# A helical minibinder against ribosomal protein uS11

The starting design was a 63-residue minibinder that laid two helices against the small ribosomal subunit protein uS11 from Holosporaceae.

Target sequence: MSKKKRVGVKKKSVHKSGKVYIKATSNNTIMTLVSNETKQVIAWCSPGVVNIKGSRKSTPYAAQTAANKLSEKMHEFGMVEVDIVLVGLGSGRDSAMKAIQGNGFRINSVEDRTSFPHNGCKLPRRPRV

Starting design: SFEEEIIVTIQLIEMMIEELKEIAENEEDPEEKIEALLEVIGELIDILEQLLEDLKREEEENQ

A model of the two together, with the target as the first chain:
């Protein structure tokens, strides 16, 4: 069995819980993975890394492609619970979130930092009950 | 929180810079090296622009 890729034999801790910052602007959708256990950035992905450039970087397709790539890395860390932080209202916002959800993670929380939330993602606050 | 987002952004920048150094030191094919460097540099520029906008917005809030 041969080594693939130039991994360099890096030992990575198992990260069971992480936070994905989805920064969706009119120009790009950049995703950053932070471990909740170490509070450090452990991976990132964006449309540029998958050879999608220019104005297409903000498209739903570009965001989906980058999110699927990031999800592969998240599985390699053994991640099962994910918190999502949404920043901005770029076109790739929903597609990135949906792609992460489609990769089988348990979404523990979603924090939206926009003036007008997209369809009101539910947070566990004091609802009318 | 703003502070956590800035820390995350700085760590991301550091990771991108490390990736640039690895490409510069390890890729032997000049054409592939240049292409790979430009890909990461392009994303680094975008992150820096976003960081500058966030810092400016925070400054205005403190007024």
């Amino acid at each position: 069995m041969s080594k693939k890729k130039r991994v360099g034999v890096k030992k990575k801790s198992v990260h069971k819980s992480g936070k994905v910052y989805i920064k969706a602007t009119s120009n790009n959708t950049i995703m950053t993975l932070v471990s909740n256990e170490t509070k450090q950035v452990i991976a990132w992905c964006s449309p540029g890394v998958v050879n999608i450039k220019g104005s297409r970087k903000s498209t739903p397709y570009a965001a989906q492609t980058a999110a699927n790539k990031l999800s592969e890395k998240m599985h390699e860390f053994g991640m099962v619970e994910v918190d999502i932080v949404l920043v901005g209202l770029g076109s790739g916002r929903d597609s990135a979130m949906k792609a992460i959800q489609g990769n089988g993670f348990r979404i523990n929380s979603v924090e939206d930092r926009t003036s007008f939330p997209h369809n009101g993602c539910k947070l566990p606050r004091r609802p009318r009950v | 929180s703003f502070e956590e987002e800035i820390i995350v952004t700085i760590q991301l920048i550091e990771m991108m810079i490390e990736e640039l150094k690895e490409i510069a030191e390890n890729e032997e094919d000049p054409e592939e090296k240049i292409e790979a460097l430009l890909e990461v540099i392009g994303e680094l520029i975008d992150i820096l622009e976003q960081l500058l906008e966030d810092l400016k917005r925070e400054e205005e809030e403190n007024q």

Helix 1 made most of the contacts. Binder V8, Q11, L12, M15 and M16 covered a surface formed by target Y21, V34, Q40, V41, I42 and W44, while binder E5 formed a salt bridge with target R113. From helix 2, E43 hydrogen-bonded to target N28. All structures and binding outcomes described here were computed, not measured.

## Round 1: Q11S + L12F + I47L

Q11S + L12F + I47L was inferior to the starting design by the score. Binder Q11 had rested against target Q40 and V41, and L12 against target W44, while I47 had no stable partner. The variant could not be placed reliably, so no new contacts explained the decline.

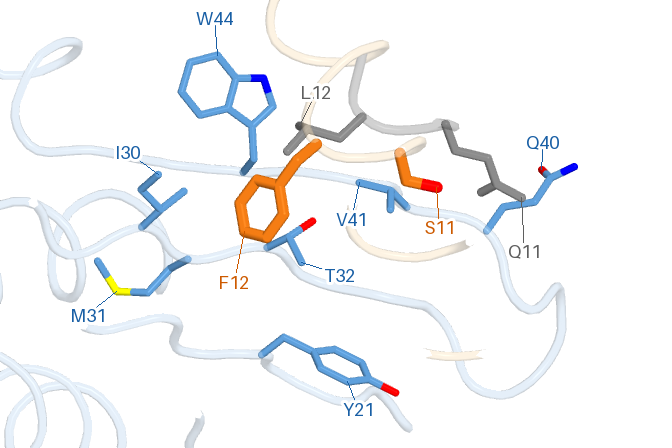
L12F and Q11S near target Q40, V41 and W44, with old side chains gray, new ones orange and target residues blue. Only one of the repeated predictions is pictured each time, with dashes for its possible hydrogen bonds; the description keeps to bonds found in a majority of the models.

## Round 2: Q11M + E39N

Q11M + E39N was predicted to stabilize the complex greatly, and the variant became the current lead. Binder M11 gave up glutamine's hydrogen bond to the target V41 backbone but still packed against Q40 and V41. Where E39 had been idle, N39 lay against target G48 and hydrogen-bonded to its backbone and to N51 and K53. A short amide, both donor and acceptor, suits such a polar patch.

The binder also shifted, bringing E4 to target Y21 and R113, and V40 to target W44. Neither mutation could be credited alone.

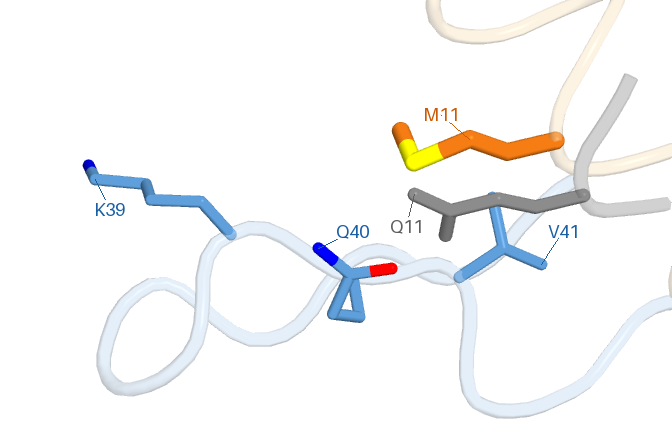
Q11M beside target K39, Q40 and V41.

## Round 3: E5W + Q50S + Q63W

With E5W + Q50S + Q63W, the design was expected to be a much weaker binder than the current lead. Binder W5 exchanged the salt bridge to target R113 for packing on Y21 and K23. The shorter S50 hydrogen-bonded to target K23 but lost glutamine's hold on T25, and W63 found no partner. The added aromatic contact apparently did not repay these losses.

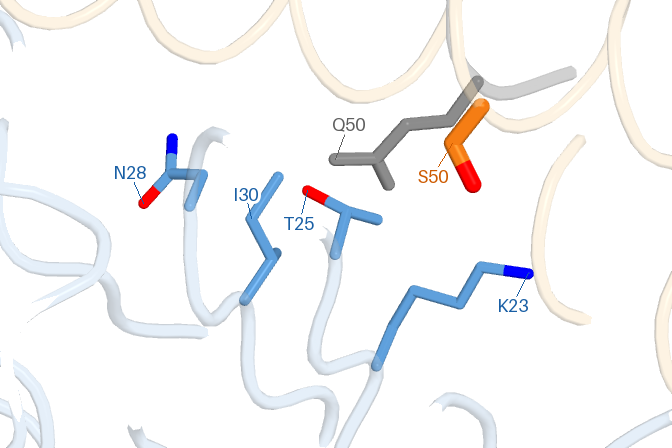
Q50S with target K23, T25, N28 and I30.

## Round 4: M15Q + E43Q + Q50R

M15Q + E43Q + Q50R was predicted to destabilize the complex severely. Binder M15 had spanned target V41 through W44, whereas Q15 reached only V41. Neutral Q43 kept target W44 and S46 but lost N28, G48 and the salt bridge to K57, suggesting that the charge mattered. Binder R50 also let go of target T25, and binder N39 and D46 lost hydrogen bonds, so the damage was widespread.

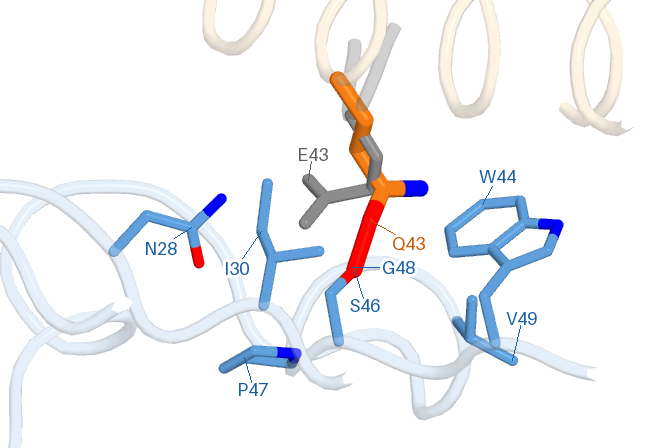
E43Q among target N28, W44, S46 and G48.

## Round 5: M15K + K21E + E43A

By the score, M15K + K21E + E43A was far inferior to the current lead. Binder A43 touched only target W44, as a methyl group cannot replace glutamate's hydrogen bonds or salt bridge. Binder K15 retained target V41 and I42 but not A43 or W44, and position 21 stayed out of contact. The lost carboxylate was a plausible cause, though it was not tested alone.

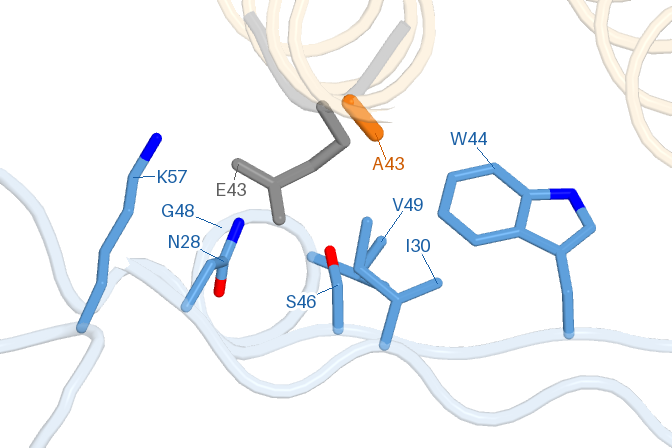
E43A with target N28, W44, S46 and K57.

## Round 6: E5Y + D54W + E60F

E5Y + D54W + E60F was expected to give a much weaker binder. The salt bridges from binder E5 to target R113 and from binder D54 to target K23 both disappeared. Y5 leaned on that lysine, but W54 and F60 made no lasting contact. Aromatic rings seemed a poor exchange for acids facing these basic residues.

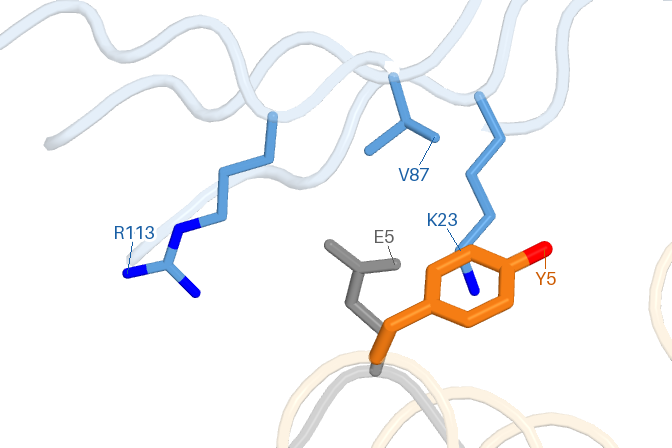
E5Y near target K23, V87 and R113.

## Round 7: M11L + E43K

The pair M11L + E43K was predicted to destabilize the complex sharply. No dependable binding arrangement emerged. Binder M11 had covered target Q40 and V41, and E43 had paired with target K57. Lysine at position 43 would probably repel that former partner, although M11L may have contributed.

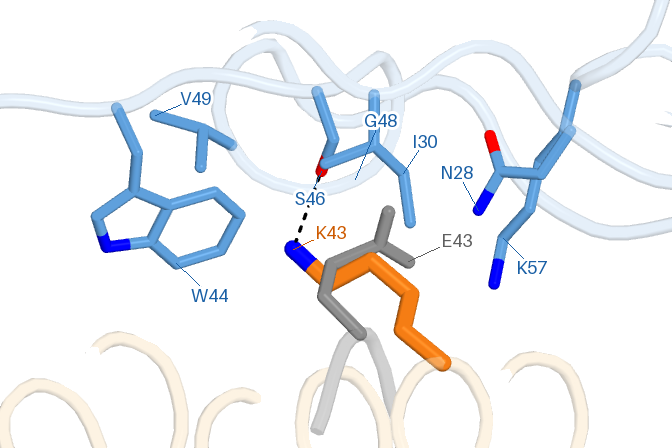
E43K with target N28, S46 and K57.

## Round 8: L12V + E35L

L12V + E35L proved far inferior by the score. Binder L12 had packed against target T32 and W44; the shorter V12 met T32 and V41 instead. Binder E35 had only grazed target N51, and L35 had no steady partner, so losing contact with the broad tryptophan ring was the likelier explanation.

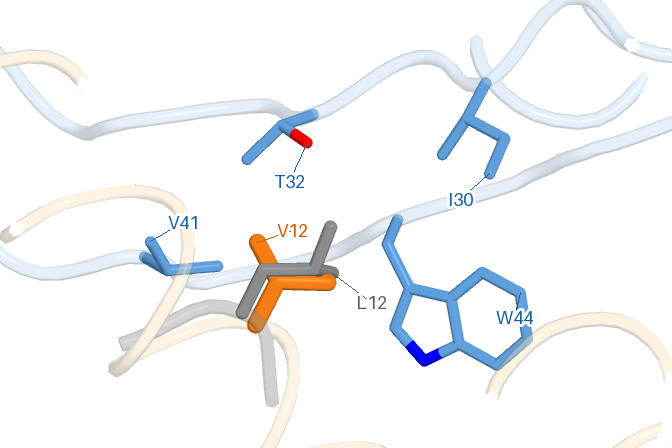
L12V among target T32, V41 and W44.

## Round 9: E35F + N39H

A much weaker binder was expected from E35F + N39H. Binder H39 merely brushed target G48, without asparagine's hydrogen bonds to that backbone, N51 or K53, and F35 made no stable contact. Binder V40, E43 and Q50 also lost packing, as though the larger side chains had unsettled helix 2.

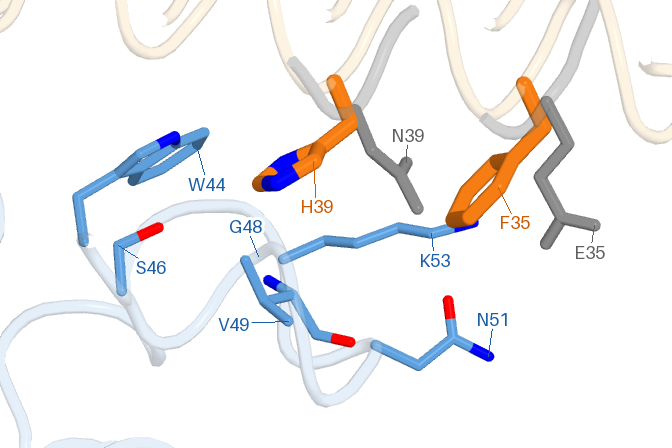
N39H and E35F near target G48, N51 and K53.

## Round 10: M11T + M16W + N62V

M11T + M16W + N62V was predicted to destabilize the complex greatly. Binder M11 had lain on target Q40 and V41, and M16 on target W44, while N62 was outside the interface. The variant's position was too uncertain to show what failed. Lost reach at position 11 or crowding at 16 remained conjectures.

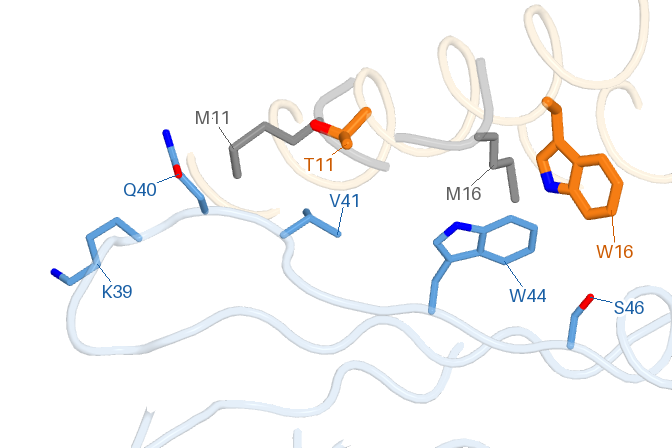
M11T and M16W with target Q40, V41 and W44.

## Round 11: N39S + E43K + I47H

The N39S + E43K + I47H variant was far inferior by the score. It had no well-defined placement on the target. The mutations replaced the polar anchors N39 and E43 together with I47, which had rested on target I30. As in round 7, charge reversal near target K57 was a reasonable suspect.

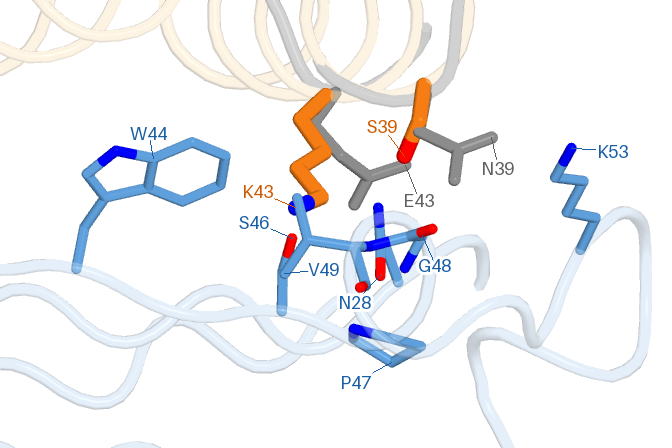
E43K and N39S, laid onto the earlier design's pose, near target N28, S46, G48 and K53.

## Round 12: E19D + E61A

E19D + E61A was expected to make a stronger binder, and both mutations were carried forward. Binder D19 kept the hydrogen bond to target W44 without glutamate's packing, and A61 touched target H118, where E61 had made no steady contact. Binder E43 lost its bond to the target G48 backbone. These mixed changes did not clearly explain the gain.

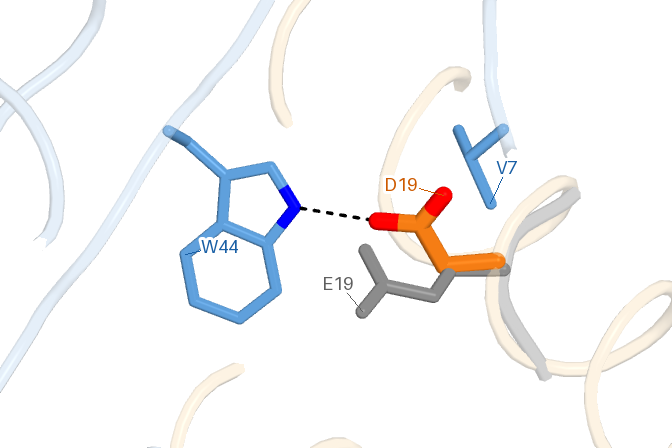
E19D beside target V7 and W44.

## Round 13: E5L + M15K + I47V

E5L + M15K + I47V was superior by the score and became the current lead. Binder E5 had by now only a marginal contact with target V87 and R113, whereas L5 packed against Y21 and V87, a natural setting for leucine. Binder K15 held target V41 and I42, presumably through its methylene chain, but gave up A43 and W44. Binder V47 stayed on target I30, and E43 regained its bond to the target G48 backbone.

The acceptance of M15K here strengthened the case against E43A in round 5.

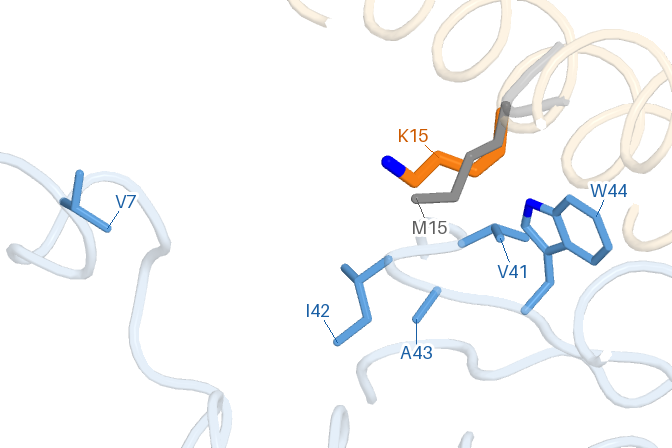
M15K along target V41, I42, A43 and W44.

## Round 14: L5I + E43D + R57E

L5I + E43D + R57E was predicted to destabilize the complex strongly. Binder D43 preserved the links to target N28, W44, S46 and K57 but no longer reached G48, hinting that length mattered as well as charge. Binder I5 traded target V87 for R113, and position 57 lost a faint contact with target S115. Binder K15, N39 and V47 also shed contacts.

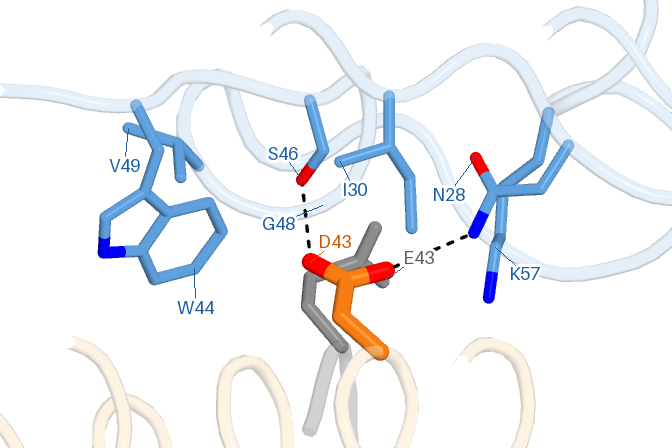
E43D among target N28, S46, G48 and K57.

## Round 15: E4Q + L12M + V47S

With E4Q + L12M + V47S, a weaker binder was expected. Binder Q4 made only a hydrogen bond to target R113, losing the salt bridge and the bond to Y21. Binder M12 added packing on target I30, while S47 nearly withdrew from it. Hydrogen bonds from binder E43, D46 and Q50 also lapsed, and the polar losses may have outweighed the new packing.

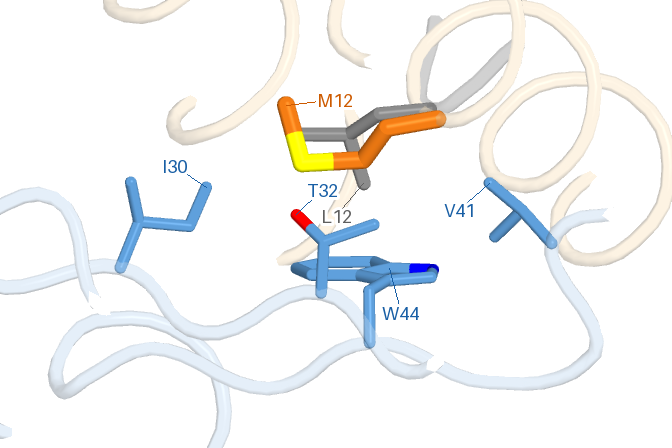
L12M with target I30, T32 and W44.

## Round 16: I34A + V40I

I34A + V40I was about level by the score, and the current lead was retained. Binder position 34 had no stable target contact in either form, and I40 sat against target W44 as V40 had. The extra carbon appeared to be tolerated without adding much.

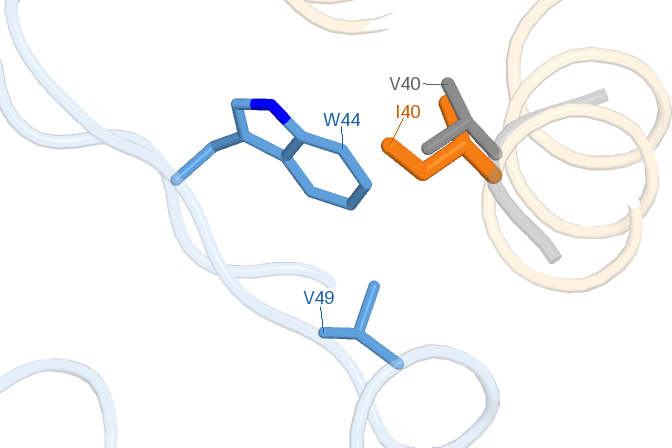
V40I beside target W44 and V49.

## Round 17: L5F + E43W

L5F + E43W was predicted to destabilize the complex severely. Binder W43 packed on target W44, G48 and V49 and still bonded to the G48 backbone, but forfeited N28, S46 and K57. Binder F5 exchanged target Y21 for K23. The binder moved, and N39 came away from target G48 and N51, suggesting that added bulk had displaced a neighboring anchor.

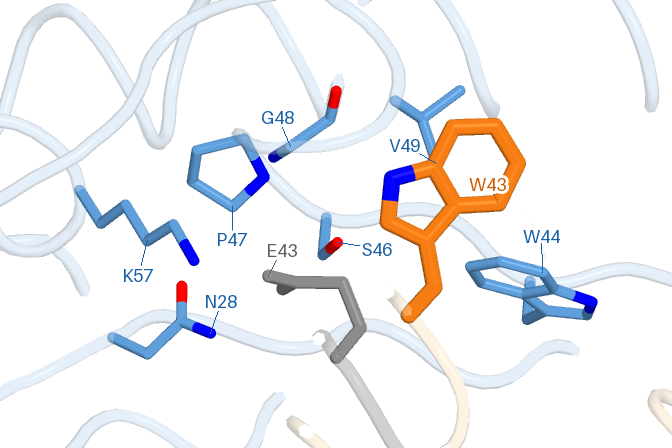
E43W among target W44, G48, V49 and K57.

## Round 18: L5R + K15I + R57K

By the score, L5R + K15I + R57K was inferior to the current lead. Binder R5 abandoned leucine's packing and brought a positive charge close to target K23, the most evident liability. Binder I15 met target V41 and I42 just as lysine had. Binder K57 made no lasting contact, and Q50 lost its hydrogen bond to target T25.

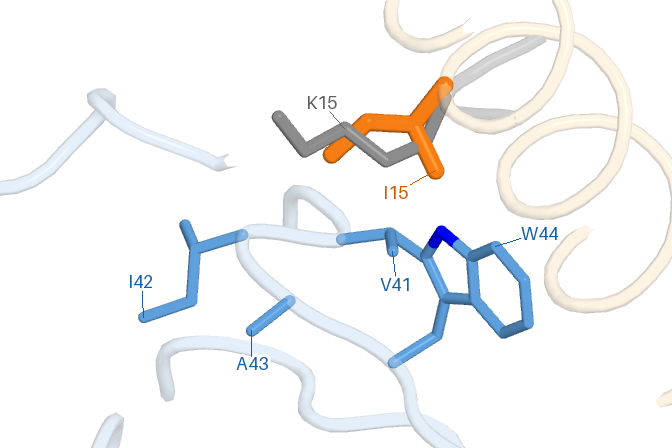
K15I along target V41, I42, A43 and W44.

## What this target wants from a binder

The best design came from round 13. It carried E5L + Q11M + M15K + E19D + E39N + I47V + E61A, had a confidently modelled interface, and was expected to be a much stronger binder than the start.

Final design: SFEELIIVTIMLIEKMIEDLKEIAENEEDPEEKIEALLNVIGELIDVLEQLLEDLKREEEANQ

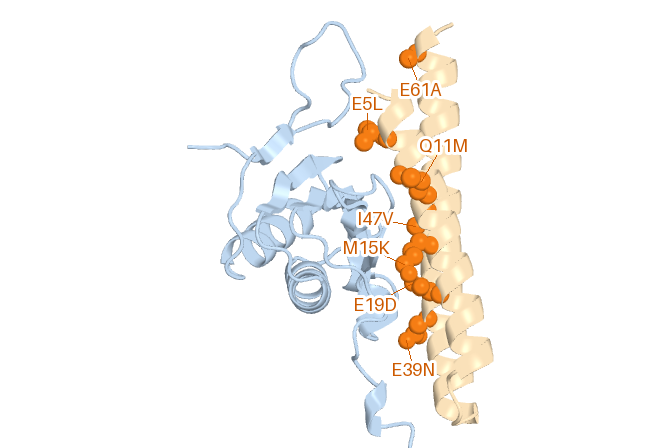
The final complex, with the target pale blue, the binder pale orange and side chains that differ from the start as orange spheres.

The predictions favored nonpolar packing around target V41 and W44, bordered by closely fitted polar groups. On helix 1, that meant M11 on target Q40 and V41, and L12 and M16 on target W44, with D19 hydrogen-bonding to the ring. Aliphatic L5 and V8 covered target Y21, acidic E4 faced target R113, and position 15 accepted lysine.

On helix 2, they favored asparagine at 39 for target G48, N51 and K53, and glutamate at 43 for target N28, S46, G48 and K57. Every variant that replaced E43 fared far worse. Modest hydrophobic side chains suited positions 40 and 47, against target W44 and I30. Binder Q50 bonded to target T25, and the acids D46 and D54 paired with target K57 and K23, respectively.

The predictions disfavored positive charge at binder positions 5 and 43, aromatic replacements at 5, 39, 43 and 54, and shortening at 12, 43 or 50. Because mutations always came in groups, each of these preferences remained an inference.